Q: The target is the ribosomal processing cysteine protease Prp from Tissierellia.

Target sequence: MTDIYIFKKKDLYYGFEMDGHADFSKENDILCASLSILSMNTPNSIEKICSIDSKDLNLEVRDGYLKMMIDIEKFDETKIRDIQTIIKTFEVGIISLKEVYNKYIEIYYKEV

Starting minibinder sequence: DGSGDDDDDDEEFEEKLETFVENAERLLRLLRELEKAEEDGDDEDEIEELREEASEAAVAFALSITAALISIAKSGDEDLLREFLRAYKAFMIQ

Predicted complex (target, then binder):
């Protein structure tokens, strides 16, 4: 079971948290790799596209866990818009994976 | 000897992988063009247009990752996963 929290306030996306329970059987190896790729691509894309310093992503990374939280209000309108689009694209990816791995992924929305 | 569902899965993945590679190459090109335009002190309107193109390319890139991963998930074929991971890793190193 992997729990994914998407952090929002007034329709604005601030980040996400992915917390996986370490029950990766052989049949879940594809799921584990898929979640790792999607979750890591999001902060990497924000850093490269939006030219945001990695320290401003507030990343926490460890085995089966990733959290990104961005204080978006410190950036200009163009950067905020791009950050929103990239996090929403992550959300689309996770929702799509959940349609295939329904019993292994839960998505929660959390106000910040 | 007969064709089967497995052949259709590999063909679907190959299409998604091709799309991913095309999107990855486009994104890398736009990021390099954006970096060069900023270094050269190009016109701000031109830089903004490159940023918009790079942002659109980033979305297409991320969606093609999702599409490839979904095709792999439907097949359950770990060899396809390894092939995709090699391609993904090659682009992320750049």
């Amino acid at each position: 079971m992997t729990d994914i929290y998407i952090f929002k306030k007034k329709d604005l996306y601030y980040g996400f948290e992915m917390d996986g329970h370490a029950d990766f059987s052989k049949e879940n190896d594809i799921l584990c790799a898929s979640l790792s790729i999607l979750s890591m691509n999001t902060p990497n894309s924000i850093e490269k596209i939006c030219s945001i310093d990695s320290k401003d992503l507030n990343l926490e990374v460890r085995d089966g866990y990733l959290k990104m939280m961005i204080d978006i209000e410190k950036f200009d309108e163009t950067k905020i818009r791009d950050i929103q689009t990239i996090i929403k694209t992550f959300e689309v990816g996770i929702i799509s994976l959940k349609e295939v791995y329904n019993k292994y992924i839960e998505i929660y929305y959390k106000e910040v | 000897d007969g064709s089967g569902d497995d052949d259709d899965d590999d063909e679907e993945f190959e299409e998604k992988l091709e799309t991913f590679v095309e999107n990855a190459e486009r994104l890398l090109r736009l990021l390099r063009e954006l970096e060069k335009a900023e270094e050269d002190g190009d016109d701000e309107d031109e830089i903004e247009e490159l940023r918009e193109e790079a942002s659109e390319a980033a979305v297409a890139f991320a969606l093609s990752i999702t599409a490839a991963l979904i095709s792999i998930a439907k097949s359950g074929d770990e060899d396809l996963l390894r092939e995709f991971l090699r391609a993904y890793k090659a682009f992320m190193i750049q």

A: All structures and binding effects here are computed rather than measured, and they may be mistaken.

Q: With the starting minibinder as the parent sequence, what does Ile72Leu/Phe84Pro do?

A: It is predicted to weaken binding greatly. In the parent, Ile72 in helix 2 rests against the target's Ile30, and Phe84 in helix 3 against the target's Ile37. The variant has no reliable binding position. Proline disrupts helices and is the likelier cause, though the two mutations aren't separated.

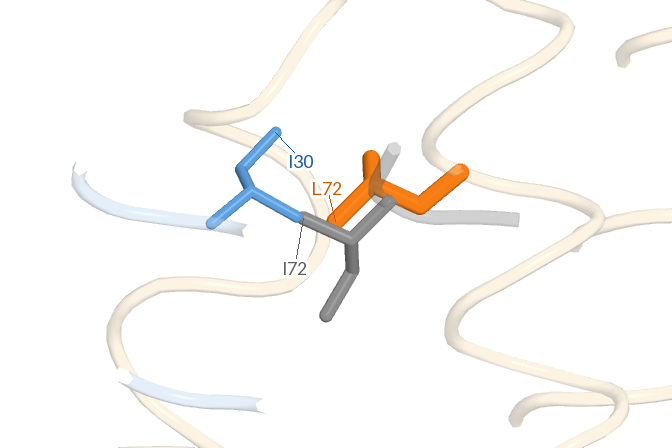
Ile72Leu near the target's Ile30, with the old side chain gray, the new one orange and target residues blue. These views use one predicted model apiece and draw its polar contacts as dashes; the text counts only contacts that most of the models share.

Q: What about Ala58Met/Phe61Ser/Leu69Glu, all in helix 2?

A: Predicted binding is much weaker, with no clear docking arrangement. Originally Ala58 meets the target's Ile49, Phe61 grazes its Asn41, and Leu69 lies against its Ser34 and Leu38. Glutamate may bury a charge where leucine offered a nonpolar surface, but the other mutations could contribute.

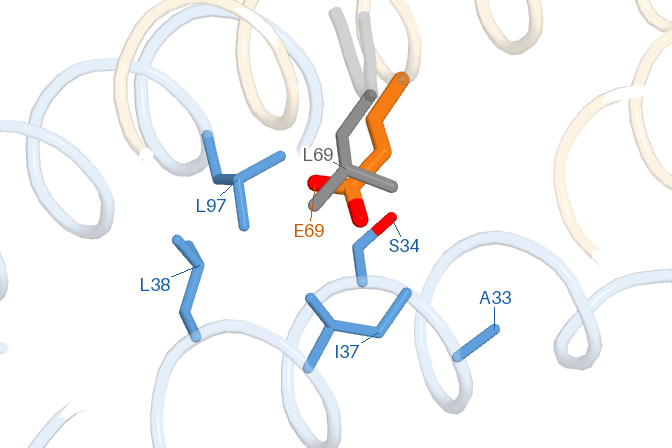
Leu69Glu with the target's Ala33, Ser34, Ile37, Leu38 and Leu97.

Q: How does Leu63Lys/Ile70Phe/Tyr88Arg fare?

A: This variant is predicted to weaken binding sharply, and its placement is uncertain. The parent's Leu63 contacts the target's Thr89, Ile70 its Ser96, Leu97 and Val100, and Tyr88 its Ile37. Bringing positive charges and a bulky ring to this largely nonpolar surface could hurt in several ways.

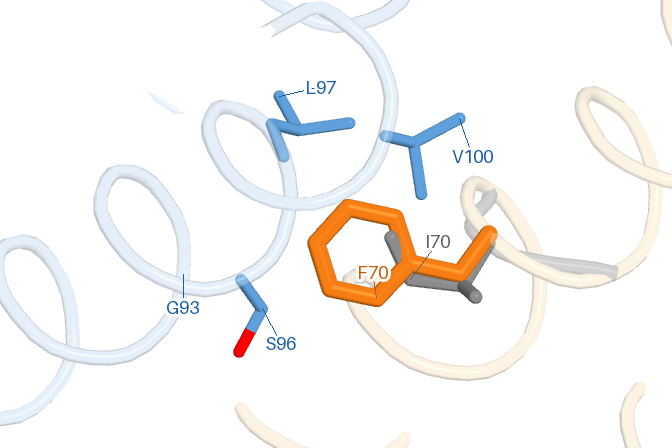
Ile70Phe, overlaid on the parent's pose, with the target's Gly93, Ser96, Leu97 and Val100.

Q: And Leu69Lys by itself?

A: The prediction is a large loss of binding. Leucine's fit against the target's Ser34 and Leu38 gives way to a complex that can't be modelled reliably. This single mutation suggests that the site needs a hydrophobic side chain, probably because lysine's charge is costly to withdraw from water.

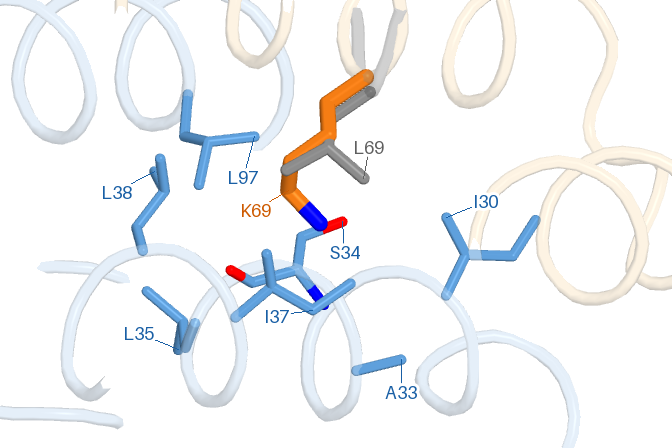
Leu69Lys, superimposed on the parent's pose, among target residues including Ser34, Ile37 and Leu38.

Q: What happens with Ser55Ala/Val59Ala/Met92Phe?

A: It is predicted to weaken binding. Ala55 in helix 2 still touches the target's Asp82 but lacks serine's hydrogen bond to it. Position 59 stays marginal, and Phe92 in helix 3 loses methionine's faint contact with the target's Asn44 and Lys48. The binder's Leu63 gains the target's Val92, but Leu31 loses the target's Ile49 and Ile65 loses its Asn41, so the cost may be spread around.

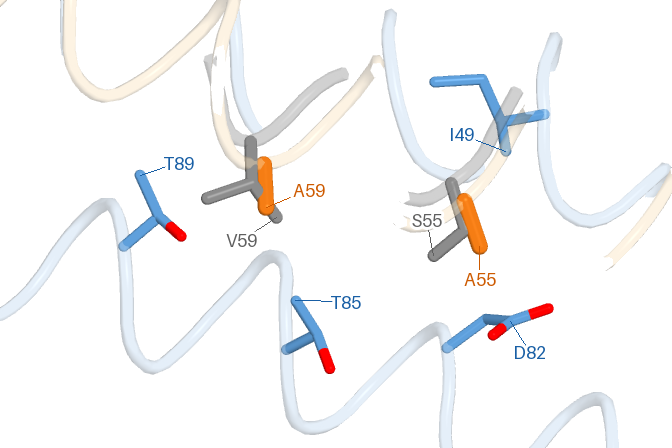
Ser55Ala and Val59Ala with the target's Ile49, Asp82, Thr85 and Thr89.

Q: What is the result of Ala58Ile/Ile65Tyr/Tyr88Phe?

A: Modelled binding drops steeply, and no dependable complex emerges. In the parent these positions contact the target's Ile49, Asn41 and Ile37, respectively. The larger side chains at 58 and 65 may crowd helix 2 off the target, while Tyr88Phe only removes a hydroxyl.

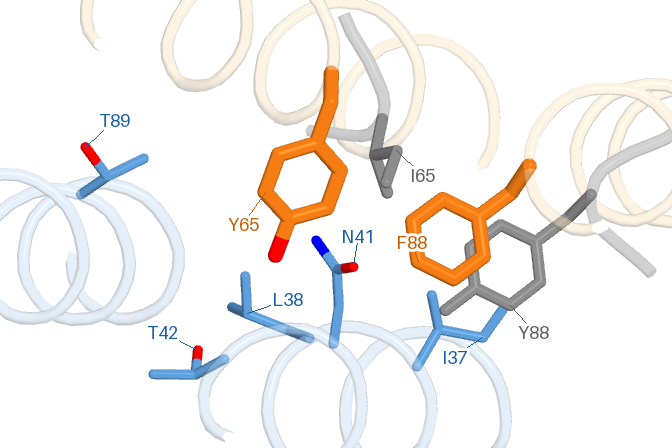
Ile65Tyr and Tyr88Phe with the target's Ile37, Leu38, Asn41, Thr42 and Thr89.

Q: How about Ala62Asn/Gly76Trp/Asp77Ile?

A: Binding is expected to be far weaker, with the binder's position unresolved. The parent's Ala62 sits against the target's Thr89, while Gly76 and Asp77, in the loop between helices 2 and 3, skim its Ile30. Asparagine may be too large or polar for its spot, or the loop may need glycine's flexibility.

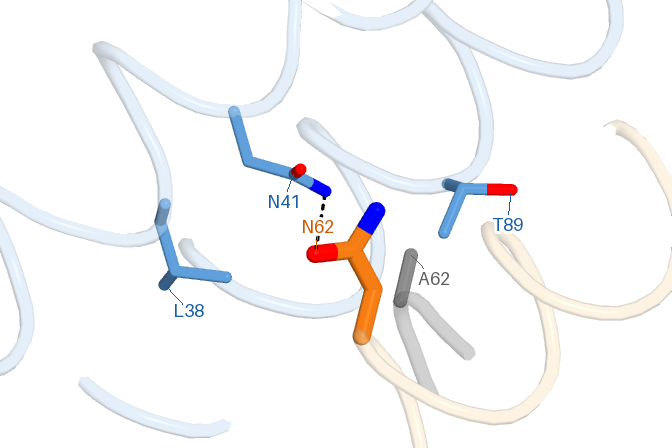
Ala62Asn beside the target's Leu38, Asn41 and Thr89.

Q: What does Leu63Glu/Gly76Glu do?

A: Predicted binding is essentially unchanged, and the parent sequence stays. Glu63 gives up leucine's contact with the target's Thr89, while Glu76 brushes its Ile30 as glycine did. Neither the leucine nor the loop glycine appears essential, perhaps because glutamates there can face water.

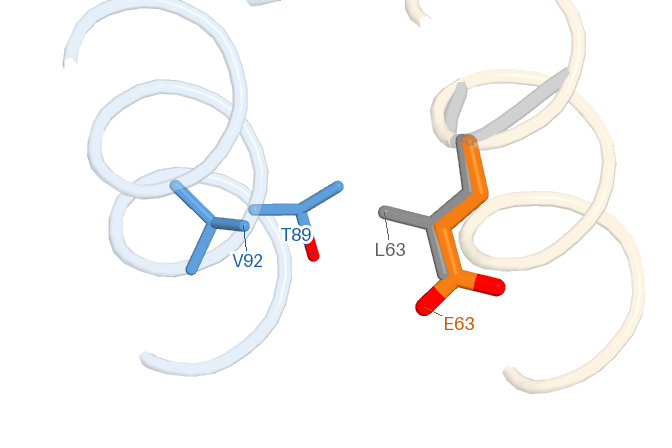
Leu63Glu near the target's Thr89 and Val92.

Q: And Phe61Tyr/Leu69Arg?

A: The pair is predicted to weaken binding severely, leaving no trustworthy pose. Phe61 had only a light contact with the target's Asn41, whereas Leu69 nestled against its Ser34 and Leu38. Given the lysine result, arginine's charge is the more probable cause.

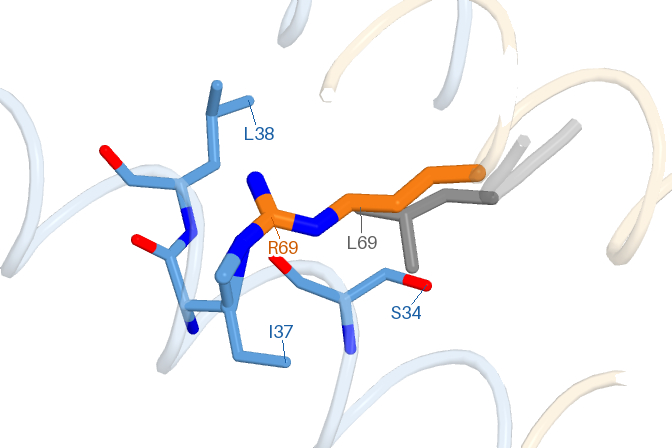
Leu69Arg with the target's Ser34, Ile37 and Leu38.

Q: What comes of Leu31Trp/Thr66Leu/Ile72Met?

A: Computed binding falls a long way. Trp31 in helix 1 reaches the target's Lys48 as well as Ile49, Leu66 meets its Ser96 instead of Gly93, and Met72 loosens the contact with its Ile30. The binder's Glu48 gains a salt bridge to the target's Arg81, and Ile65 shifts from the target's Asn41 to Ile37. However, the binder's Ser55 hydrogen bond and Ala58 contact disappear. The added bulk may displace helix 2.

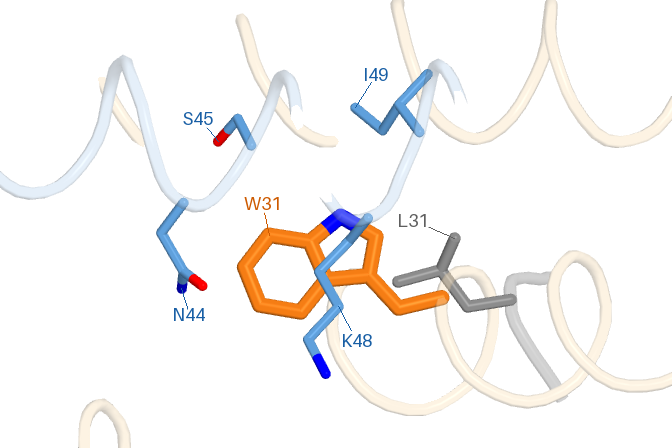
Leu31Trp with the target's Asn44, Ser45, Lys48 and Ile49.

Q: What about Leu69Phe/Phe84His/Leu85Phe?

A: A large weakening is predicted, and the binder finds no convincing placement. The parent's Phe84 and Leu85 both touch the target's Ile37, close to where Leu69 meets its Ser34 and Leu38. The new phenyl rings may overfill this region, and histidine makes it more polar.

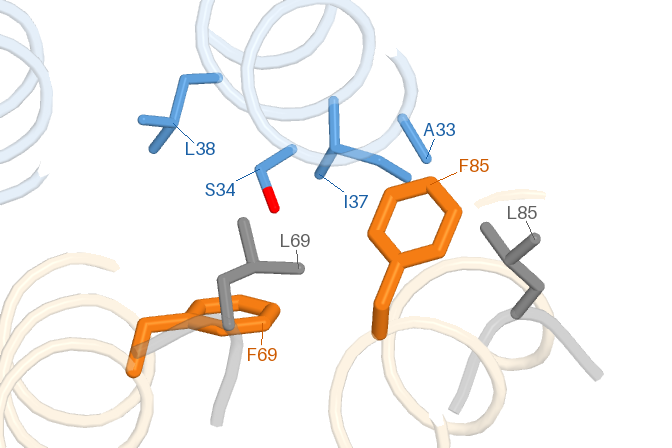
Leu69Phe and Leu85Phe with the target's Ala33, Ser34, Ile37 and Leu38.

Q: How does Leu85Trp fare alone?

A: It is predicted to weaken binding. Tryptophan contacts the target's Ile37 just as leucine did, so the contacts don't explain the loss. Its large ring may be awkward to accommodate.

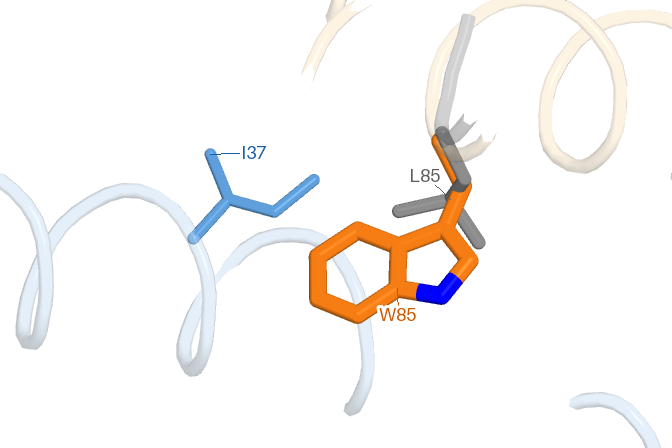
Leu85Trp next to the target's Ile37.

Q: And Ile65Lys?

A: Predicted binding suffers heavily. Isoleucine lay against the target's Asn41, and with lysine the bound arrangement becomes uncertain. Although asparagine is polar, the nearby target residues Ile37 and Leu38 are hydrophobic, which probably makes this a poor place for a charge.

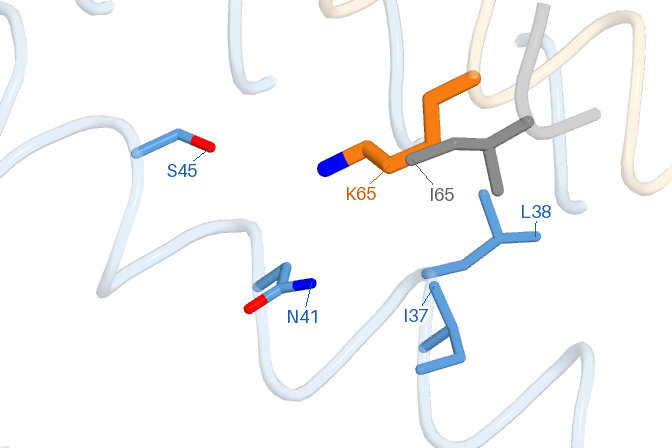
Ile65Lys among the target's Ile37, Leu38, Asn41 and Ser45.

Q: What does Asp77Ser do?

A: It is predicted to strengthen binding, and the variant becomes the parent sequence. Serine is as marginal to the target's Ile30 as aspartate was, though the binder's Phe61 now settles against the target's Asn41. Serine might suit the loop better or ease repulsion from the target's Asp29, but the local contacts show no clear cause.

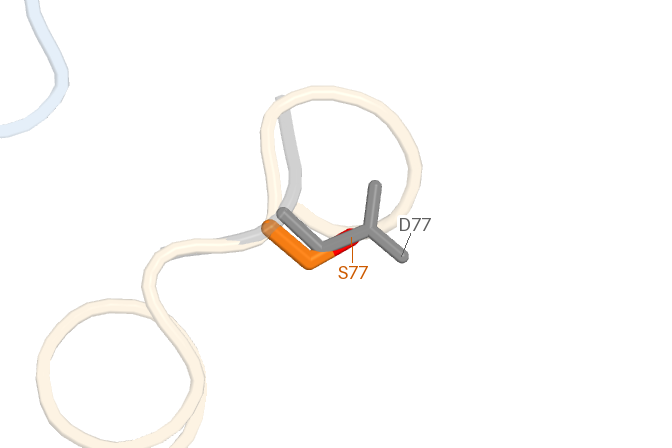
Asp77Ser, with no target residue close enough to be drawn.

Q: On that parent, what happens with Ser55Val/Leu85Glu/Tyr88Phe?

A: Predicted binding improves, and all three mutations are carried forward. Val55 trades the hydrogen bond to the target's Asp82 for close contact with its Asp82 and Thr85. Phe88 keeps the contact with the target's Ile37, while Glu85 only grazes its Ala33 and Ile37. The binder's Ile72 also loses the target's Ile30. Valine's broader contact may outweigh these losses, but no mutation can be credited alone.

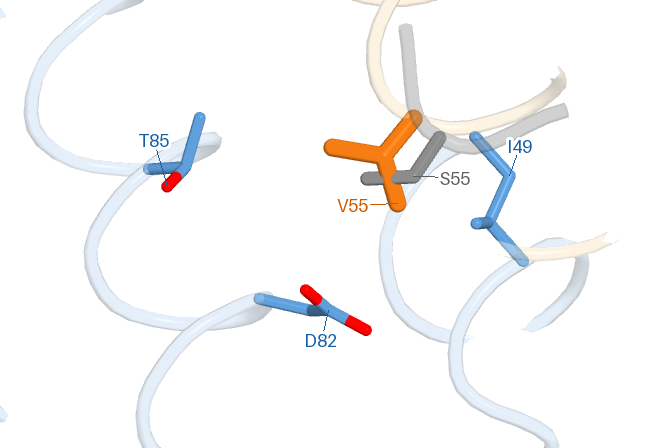
Ser55Val with the target's Ile49, Asp82 and Thr85.

Q: What about Glu48His/Val55Ala/Phe61Trp?

A: This combination is predicted to weaken binding markedly, so it is dropped. His48 touches the target's Thr78 in place of glutamate's salt bridge to its Arg81. Ala55 keeps the target's Asp82 but loses Thr85, and Trp61 stays against its Asn41. The binder's Glu52 takes up a bridge to Arg81 and its Ala62 contacts the target's Thr89, evidently without compensating. Shrinking position 55 and enlarging 61 may both cost something.

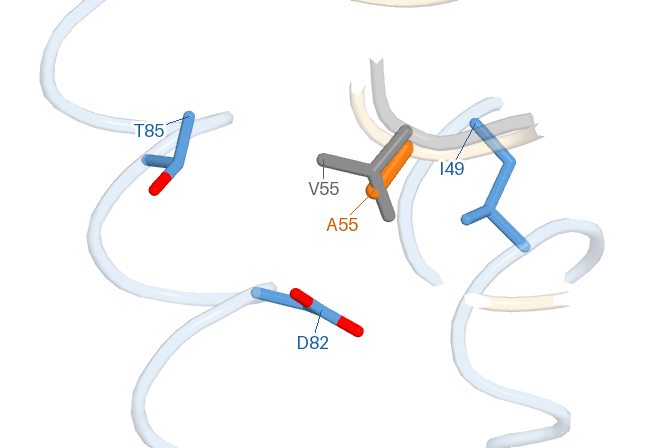
Val55Ala with the target's Ile49, Asp82 and Thr85.

Q: And Ala54Ser/Phe61Asn?

A: The pair is predicted to strengthen binding and gives the new parent sequence. Ser54 fits against the target's Ile49, which alanine only brushed. Asn61 has less contact with the target's Asn41 than phenylalanine had, while the binder's Met92 gains the target's Met40. A smaller residue at 61 may let the helices settle differently, though the two mutations' effects aren't separated.

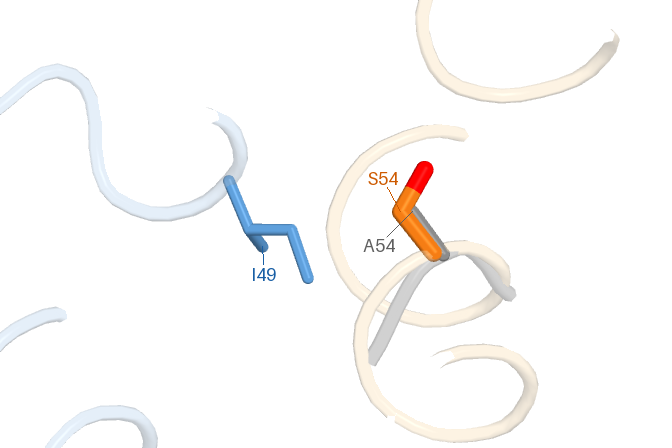
Ala54Ser beside the target's Ile49.

Q: Which design is best overall?

A: That last variant, which combines Ala54Ser/Ser55Val/Phe61Asn/Asp77Ser/Leu85Glu/Tyr88Phe. It has a confidently modelled interface and is predicted to bind much more strongly than the starting minibinder.

Final sequence: DGSGDDDDDDEEFEEKLETFVENAERLLRLLRELEKAEEDGDDEDEIEELREESVEAAVANALSITAALISIAKSGSEDLLREFERAFKAFMIQ

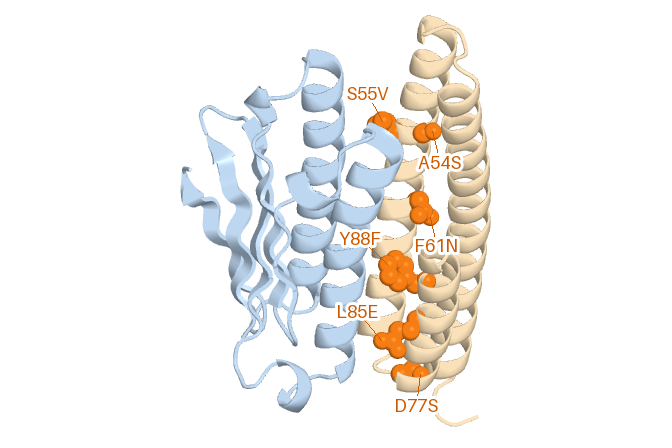
The whole final complex, with the target pale blue, the binder pale orange and side chains that differ from the start as orange spheres.

Q: What does this target want from a binder?

A: The predictions favor a close, hydrophobic fit around the target's Ser34, Ile37, Leu38 and Asn41. The binder's Leu69 and Ile65 have the clearest support, since lysine at either is enough for a large predicted loss. Helix 3 extends this surface, with Leu81 on the target's Ile30 and Ala33, Phe84 and Phe88 on its Ile37, and Met92 on its Met40 and Asn44.

Along helix 2, the favored design keeps small or medium side chains: Ser54 at the target's Ile49, Val55 at its Asp82 and Thr85, Thr66 at its Gly93, Ile70 at its Ser96, and Ala73 at its Val100 and Tyr101. In helix 1, Leu31 covers the target's Lys48 and Ile49. Polar links come from the binder's Glu48, in a salt bridge with the target's Arg81, and Glu38, in a hydrogen bond with its Ser51.

The predictions also favor serine over aspartate at binder position 77, and tolerate polar residues at 61, 63, 76 and 85 in the combinations tried. They argue against charge at 65 or 69 and tryptophan at 85. Less certainly, because those mutations came with others, they discourage proline in helix 3 and extra bulk on the contact face of helix 2.